The target is a bacterial Fido domain-containing protein, and the design set against it is a 63-residue minibinder. The site is a mostly helical surface, with hydrophobic side chains interspersed among charged ones and loops at its edges. All structures and effects on binding described here are computed rather than measured.

Target sequence: MNYLYPDQVLYIHDQVVAVSGGSLGLRDRSILESAVFRPQSSFGGLDLYPDLFTKAAVLCHSLILNHPFVDANKRAAYETLRVFLQINGRDISAKDGDKFDMLLAVSEKKMTVDQIAAWLEAHTKPLR

Starting binder: MSADDFSDEELLEYLDEFLPGLEEFFADWSREEKVEFARRILRRFIDADDGFSAATQREYGID

Structure prediction before any mutation:
């Protein structure tokens, strides 16, 4: 399992803003770190999120809801999610409308981590 | 400037700087495969390939 770290997610955010517009700015580094490290969480030595799609879902869910950036939190969360899947041998394959509906539903608290994981499993393919 | 304007060496350097510590993941990858992986990632950030633009953000309401 390969993970992303806070400085990589900040880089992704800044690139997304540079390409598609919006304001730079990290509101709180500790809430960024909380979201980015959540996929690696354990309890009593047990991995809380052992499945790739559940780890990806937690990452996406936490970035959107923790809201670590001034702007572009959904865009940064989506691009981070894509890179995380790619460094683990997968990539998202979905219509733009479907991925945007998913991101909006997450931000409106209409999707649980398990529902995001199911969506990702249905909309990813092997990278190679 | 486009992701396609970068040399293979520049793309491999980019990959090592952005995504260090993936030696086992790339262990059975050819040089050409790693270059294309780096280019695919960079296309999303430089060329807005399959990504967000100001028009897409406005159309779909994504922050």
């Amino acid at each position: 399992m390969n993970y992303l770290y806070p400085d990589q997610v900040l880089y992704i955010h800044d690139q997304v803003v540079a390409v598609s517009g919006g304001s730079l700015g990290l509101r709180d580094r500790s809430i960024l770190e909380s979201a980015v490290f959540r996929p690696q969480s354990s309890f009593g030595g047990l991995d809380l999120y052992p499945d790739l799609f559940t780890k990806a879902a937690v990452l996406c869910h936490s970035l959107i809801l923790n809201h670590p950036f001034v702007d572009a939190n959904k865009r940064a969360a989506y691009e981070t999610l894509r890179v995380f899947l790619q460094i683990n041998g997968r990539d998202i394959s979905a219509k733009d409308g479907d991925k945007f509906d998913m991101l909006l539903a997450v931000s409106e608290k209409k999707m649980t981590v398990d529902q995001i994981a199911a969506w990702l499993e249905a909309h990813t393919k092997p990278l190679r | 400037m486009s992701a396609d304007d970068f040399s293979d060496e520049e793309l491999l350097e980019y990959l090592d700087e952005f995504l260090p510590g993936l030696e086992e993941f790339f262990a059975d990858w050819s040089r050409e495969e790693k270059v294309e992986f780096a280019r695919r990632i960079l296309r999303r950030f430089i060329d807005a390939d399959d990504g967000f633009s100001a028009a897409t953000q406005r159309e779909y309401g994504i922050d």

In the starting model, the binder's first helix meets target Q8, Y11, I12 and V83, and the following loop covers I87. Its second helix crosses E79, R82 and Q86, while its C-terminal portion reaches K74, R75, Y78, F100 and L103. This design is the initial parent sequence, meaning the best so far, against which a variant is compared.

The bottom line on F18H+F25G+F45Y is much poorer predicted binding. In the parent, binder F18 rests against target Q8, Y11, I12 and V83, F25 covers I87, N88 and G89, and F45 meets I12 and Q15. The variant cannot be placed reliably on the target. Two phenyl rings give way to more polar ones and another disappears, which plausibly weakens hydrophobic burial, but no single substitution can be blamed.

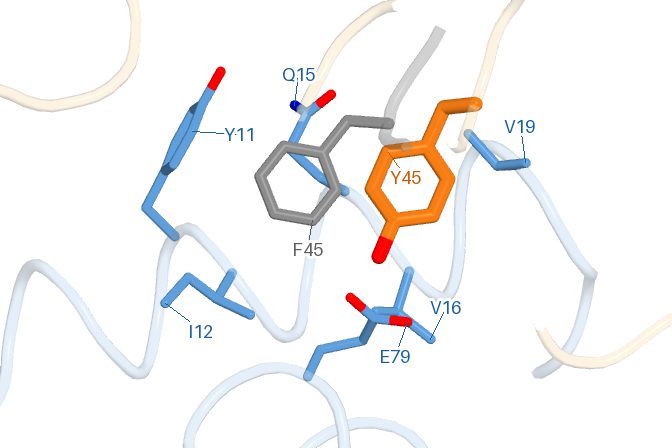
Binder F45Y beside target Y11, I12, Q15, V16, V19 and E79, with the old side chain gray, the new one orange and target residues blue. Throughout, dashed lines are the polar contacts of just the one model drawn; some don't hold up in repeat predictions, and the text doesn't count them.

The F52M variant is predicted to bind the target far worse. Binder F52 projects from a loop into the patch formed by target Y78, F100 and L103. With methionine, the pose becomes uncertain. Since both side chains are hydrophobic, the patch probably prefers a flat, rigid ring to a flexible chain.

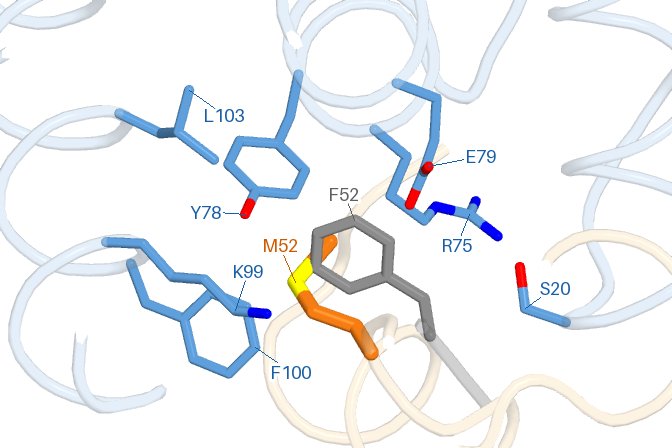
F52M laid onto the parent's pose, with target residues including Y78, F100 and L103.

Y14N is computed to be strongly unfavorable for binding. Y14, in the binder's first helix, hydrogen-bonds to target Y11. Asparagine can form hydrogen bonds too, but it is much shorter and less suited to a helix. No dependable complex emerges, so lost reach is only a likely explanation.

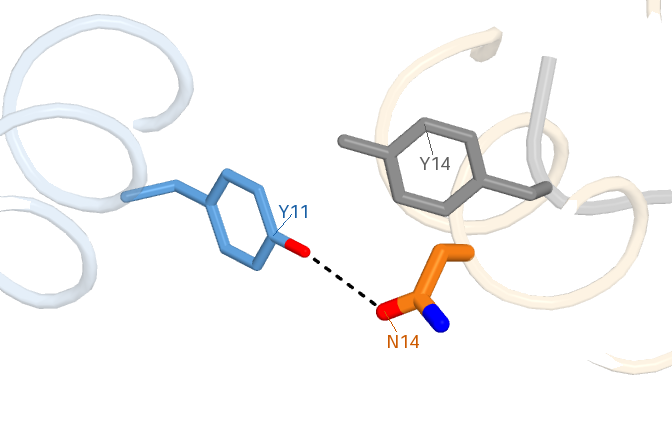
Y14N in the binder, next to target Y11.

If the binder undergoes F18Y, its complex with the target is expected to form less readily. F18, also in the first helix, makes a backbone hydrogen bond to target Q8 and sets its ring against Y11, I12 and V83. The variant's placement is unresolved, but the added hydroxyl may be crowded or left without a partner in this greasy spot.

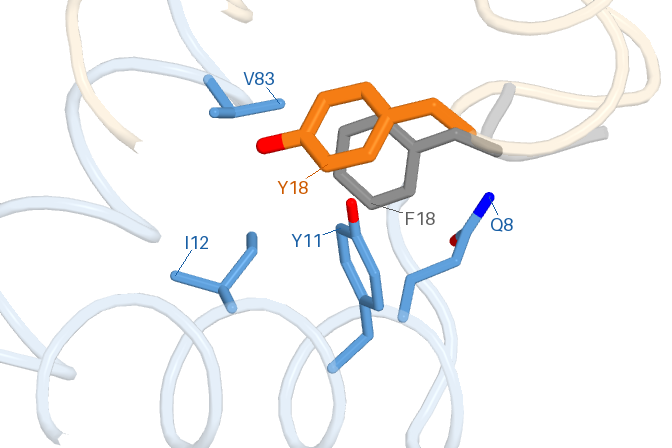
F18Y laid onto the parent's pose, among target Q8, Y11, I12 and V83.

In silico, F18L should lower affinity for the target. Leucine keeps the position nonpolar but offers less surface to target Y11, I12 and V83, and again the pose is unreliable. Taken with the tyrosine result, this suggests that both the shape and the nonpolar character of phenylalanine matter.

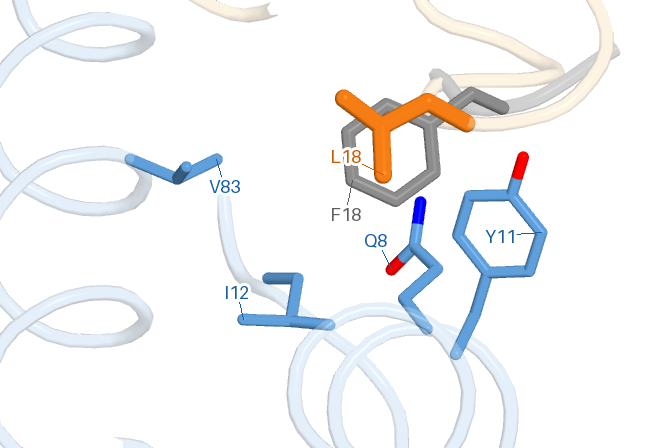
F18L with target Q8, Y11, I12 and V83.

For P20H in the binder, the predicted binding verdict is greatly worsened. P20 lies in the loop after the first helix and only grazes target Q8, while the histidine variant has no trustworthy pose. So small a contact does not explain the loss. Proline may instead restrain the backbone that presents its neighbors, F18 and L19.

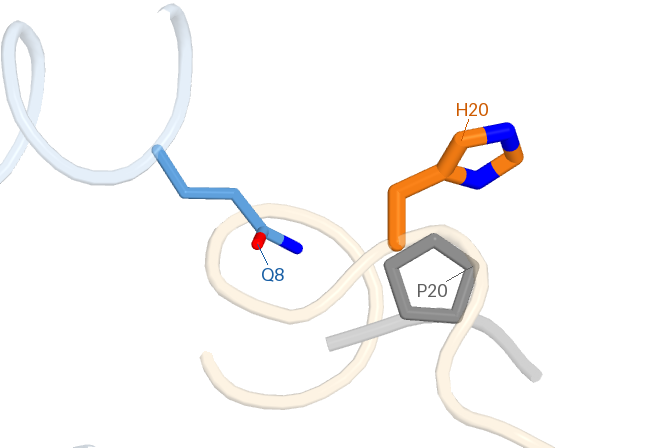
P20H in the binder, near target Q8.

The bottom line on R44Q is greatly improved predicted binding. R44, in the binder's second helix, forms a salt bridge with target E79 but also lies against the like-charged R82. Glutamine keeps the packing with R82 and hydrogen-bonds to both R82 and Q86. Nearby, binder R40 gains contact with target L127, and I41 with Q86. Relief of repulsion apparently outweighs the lost salt bridge, and this variant becomes the parent sequence.

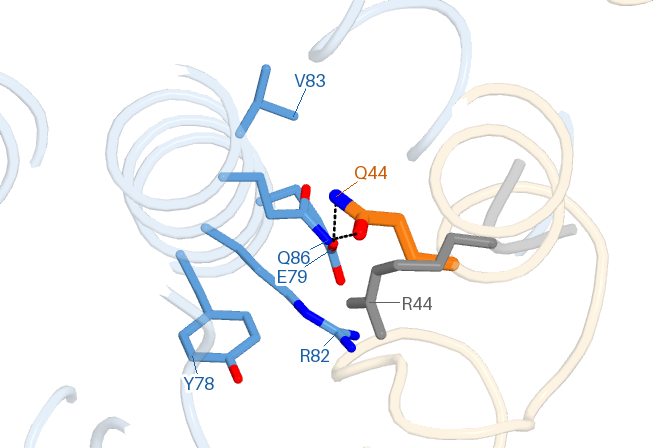
R44Q with target Y78, E79, R82, V83 and Q86.

The F25W variant is modelled as binding the target worse. In the binder's first loop, the larger indole still meets target I87 and N88 but trades G89 for N2. Some packing is gained elsewhere, yet binder D28 loses its salt bridge to R128, Q44 its hydrogen bond to R82, and F52 its contact with L103. The extra bulk seems to shift the whole interface.

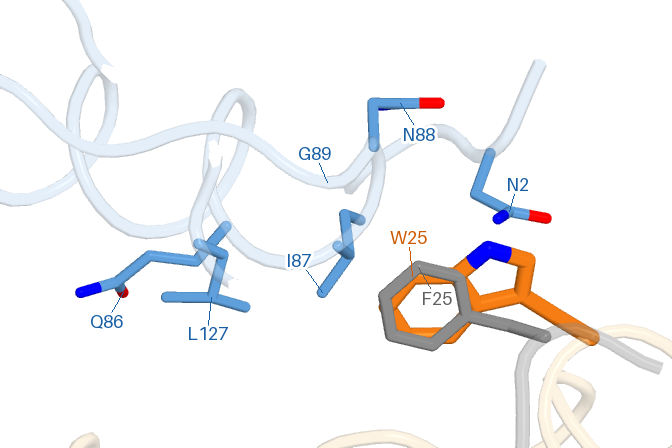
F25W with target residues including N2, I87, N88 and G89.

D49E is predicted to be favorable for binding. D49, in the loop after the binder's second helix, makes only glancing contact with target R82, whereas E49 forms a hydrogen bond to it involving the backbone. Binder D63 also gains a main-chain hydrogen bond with target K74. The charge is unchanged and no new salt bridge appears, so the benefit may come from a better-seated loop. E49 joins Q44 in the parent sequence.

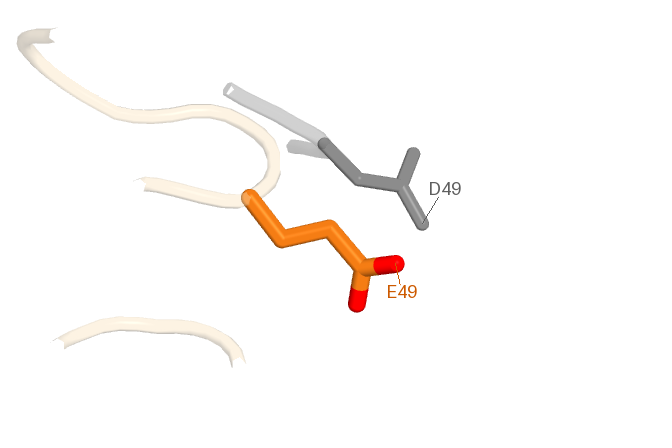
D49E in the binder, with no target residue close enough to be drawn.

If the binder undergoes F18Y+F25L+G51A, its complex is predicted to form much less readily. The substitutions alter the ring against target I12 and V83, shrink the side chain over I87, and add a methyl group to a loop glycine that skirts E79, R82 and K99. The resulting pose is doubtful. F18Y was unfavorable alone in an earlier parent, but the share of each substitution here is unknown.

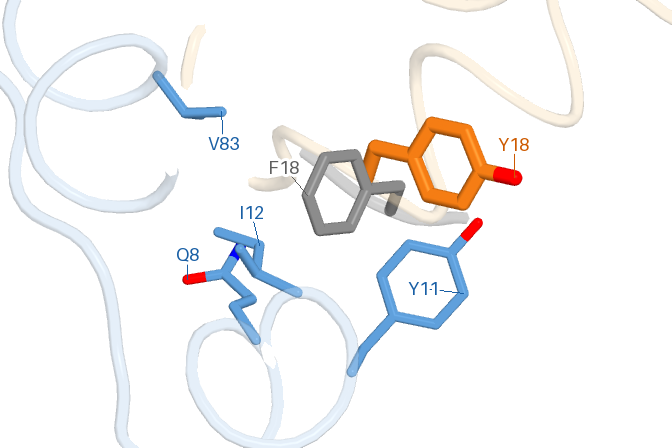
F18Y laid onto the parent's pose, beside target Q8, Y11, I12 and V83.

In silico, F37H should sharply lower affinity for the target. F37, in the binder's second helix, lies against target Q86 and L127, and histidine touches the same residues. The contacts therefore do not explain the drop. A smaller, more polar ring may be costlier to bury, or may support the binder's own fold less well.

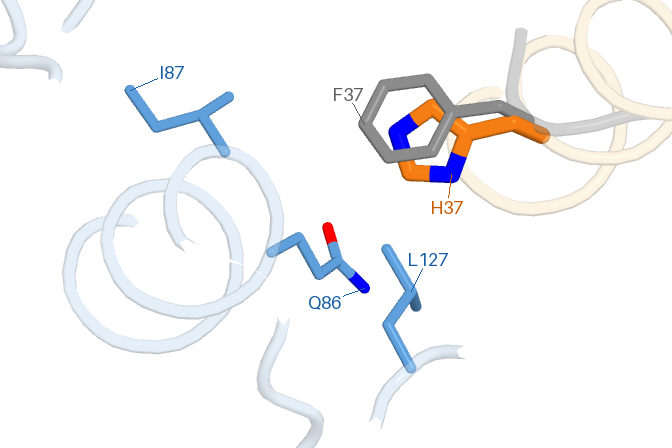
F37H with target Q86, I87 and L127.

The computed binding verdict on S53Y in the binder is worsened. The loop serine just brushes target V19 and S20, whereas tyrosine reaches V16, S20, R75 and E79 and hydrogen-bonds to E79. Despite further gains elsewhere, binder F45 loses target Y11, A48 loses V19, and E49 loses its hydrogen bond to R82. The ring appears to win its contacts by displacing its neighbors.

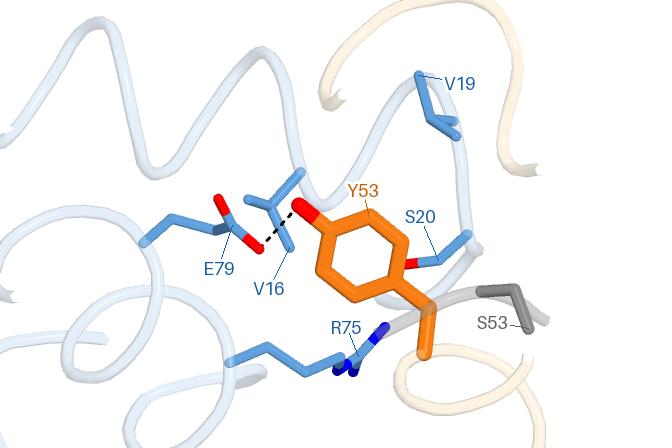
S53Y, with the old binder laid onto the new pose, among target V16, V19, S20, R75 and E79.

The bottom line on L19V is far poorer predicted binding. Binder L19, at the start of the first loop, leans on target I87, and with valine the complex cannot be modelled with confidence. Valine is shorter and branches next to the backbone, so it may both fall short of I87 and strain the loop.

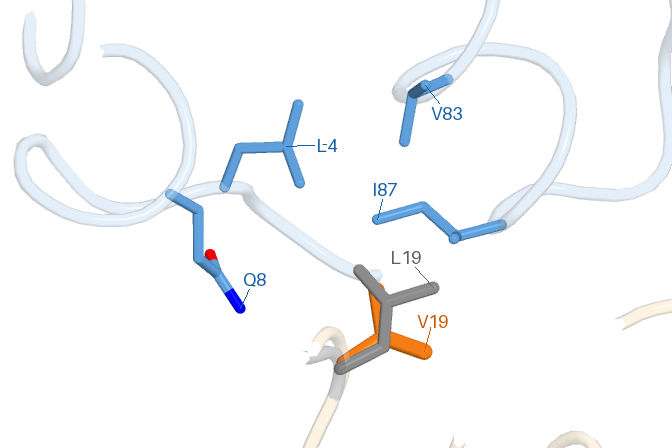
L19V with target L4, Q8, V83 and I87.

The W29Y+F45L+I46V variant is expected to bind the target better. In the binder's first loop, Y29 stays against target R128. In the second helix, L45 keeps I12 and Q15 but lets go of Y11, and V46 lightly contacts Q15 as well as V19. Binder F37 now reaches I87, and Q44 exchanges its hydrogen bond to R82 for bonds to the side chain and backbone of E79, although A48 loses V19. Smaller side chains may let the helix settle more snugly, but the credit cannot be divided. All three substitutions enter the parent sequence.

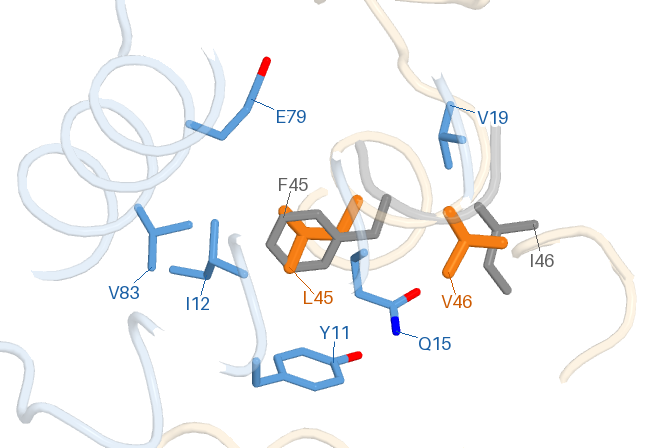
F45L and I46V with target Y11, I12, Q15, V19, E79 and V83.

D63Q is predicted to be roughly neutral for binding. The binder's last residue sits near the like-charged target D71 and makes main-chain hydrogen bonds with K74 and R75. Glutamine removes the charge pairing and keeps those bonds, suggesting that the backbone does the work here. The parent retains D63.

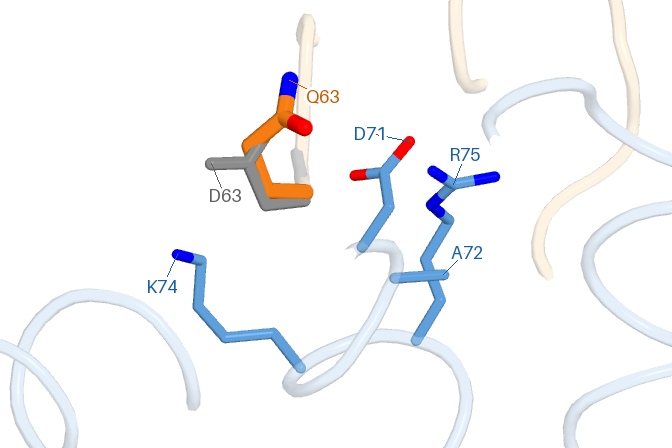
D63Q with target D71, A72, K74 and R75.

If the binder undergoes Q44M, its complex is expected to form about as readily. Methionine still lies against target R82 but gives up glutamine's hydrogen bonds to E79 and Q86. Binder R40 picks up a hydrogen bond to Q86, while F52 loses one to S20 and Y60 loses contact with G97. This near tie suggests that the earlier gain at position 44 owed more to removing arginine than to adding hydrogen bonds. Q44 stays.

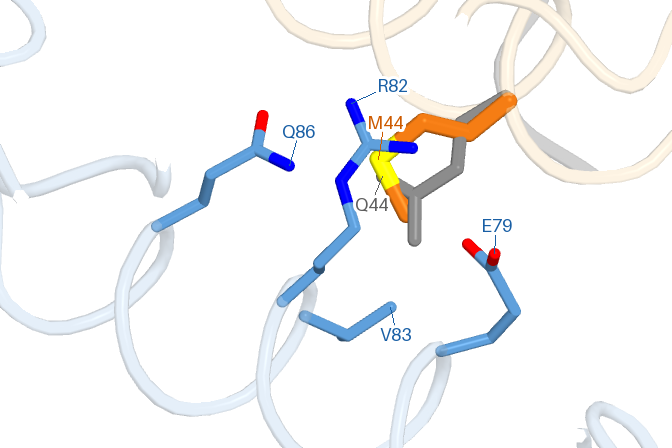
Q44M with target E79, R82, V83 and Q86.

In silico, L19I should lower affinity for the target. Isoleucine still touches target I87, so the contacts offer no explanation. It shares valine's branching next to the backbone, which may suit this binder loop poorly, while its extra carbon could account for the milder loss. L19 is kept.

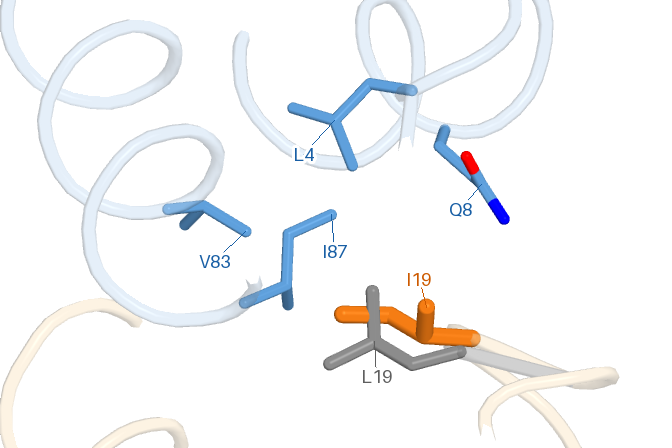
L19I with target L4, Q8, V83 and I87.

The best design overall carries W29Y+R44Q+F45L+I46V+D49E. It has a confidently modelled interface and is predicted to bind far better than the starting design.

Final binder: MSADDFSDEELLEYLDEFLPGLEEFFADYSREEKVEFARRILRQLVDAEDGFSAATQREYGID

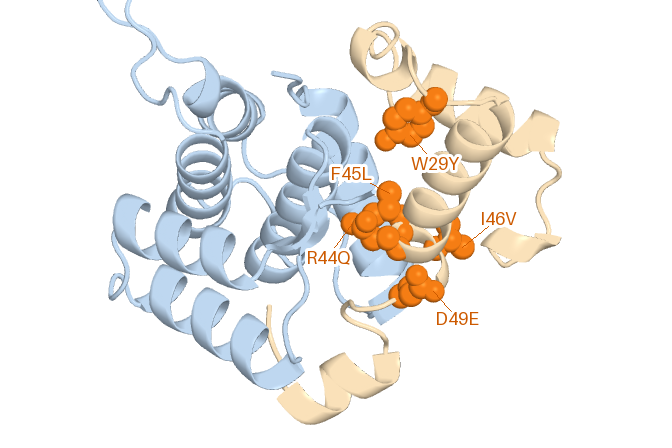
The whole final complex, with the target pale blue, the binder pale orange and side chains that differ from the start as orange spheres.

The predictions favor a binder that covers this target's hydrophobic patches with closely fitted side chains. They favor phenylalanine at binder position 18 against target Y11, I12 and V83, at 25 over I87 to G89, at 37 against Q86 and L127, and at 52 against Y78, F100 and L103. Binder Y14 is preferred for reaching target Y11, and L19 for meeting I87, with P20 probably shaping the loop. Binder position 44, facing target E79 and R82, does best with an uncharged residue such as glutamine or methionine. Glutamate is preferred to aspartate at 49, the smaller Y29, L45 and V46 are favored as a set, and 63 accepts either aspartate or glutamine. The things to avoid are arginine at 44 beside target R82, more polar or nonaromatic replacements for the anchoring rings at 18, 37 and 52, β-branching at 19, and extra bulk at 25 or 53, where new contacts come at the expense of existing ones.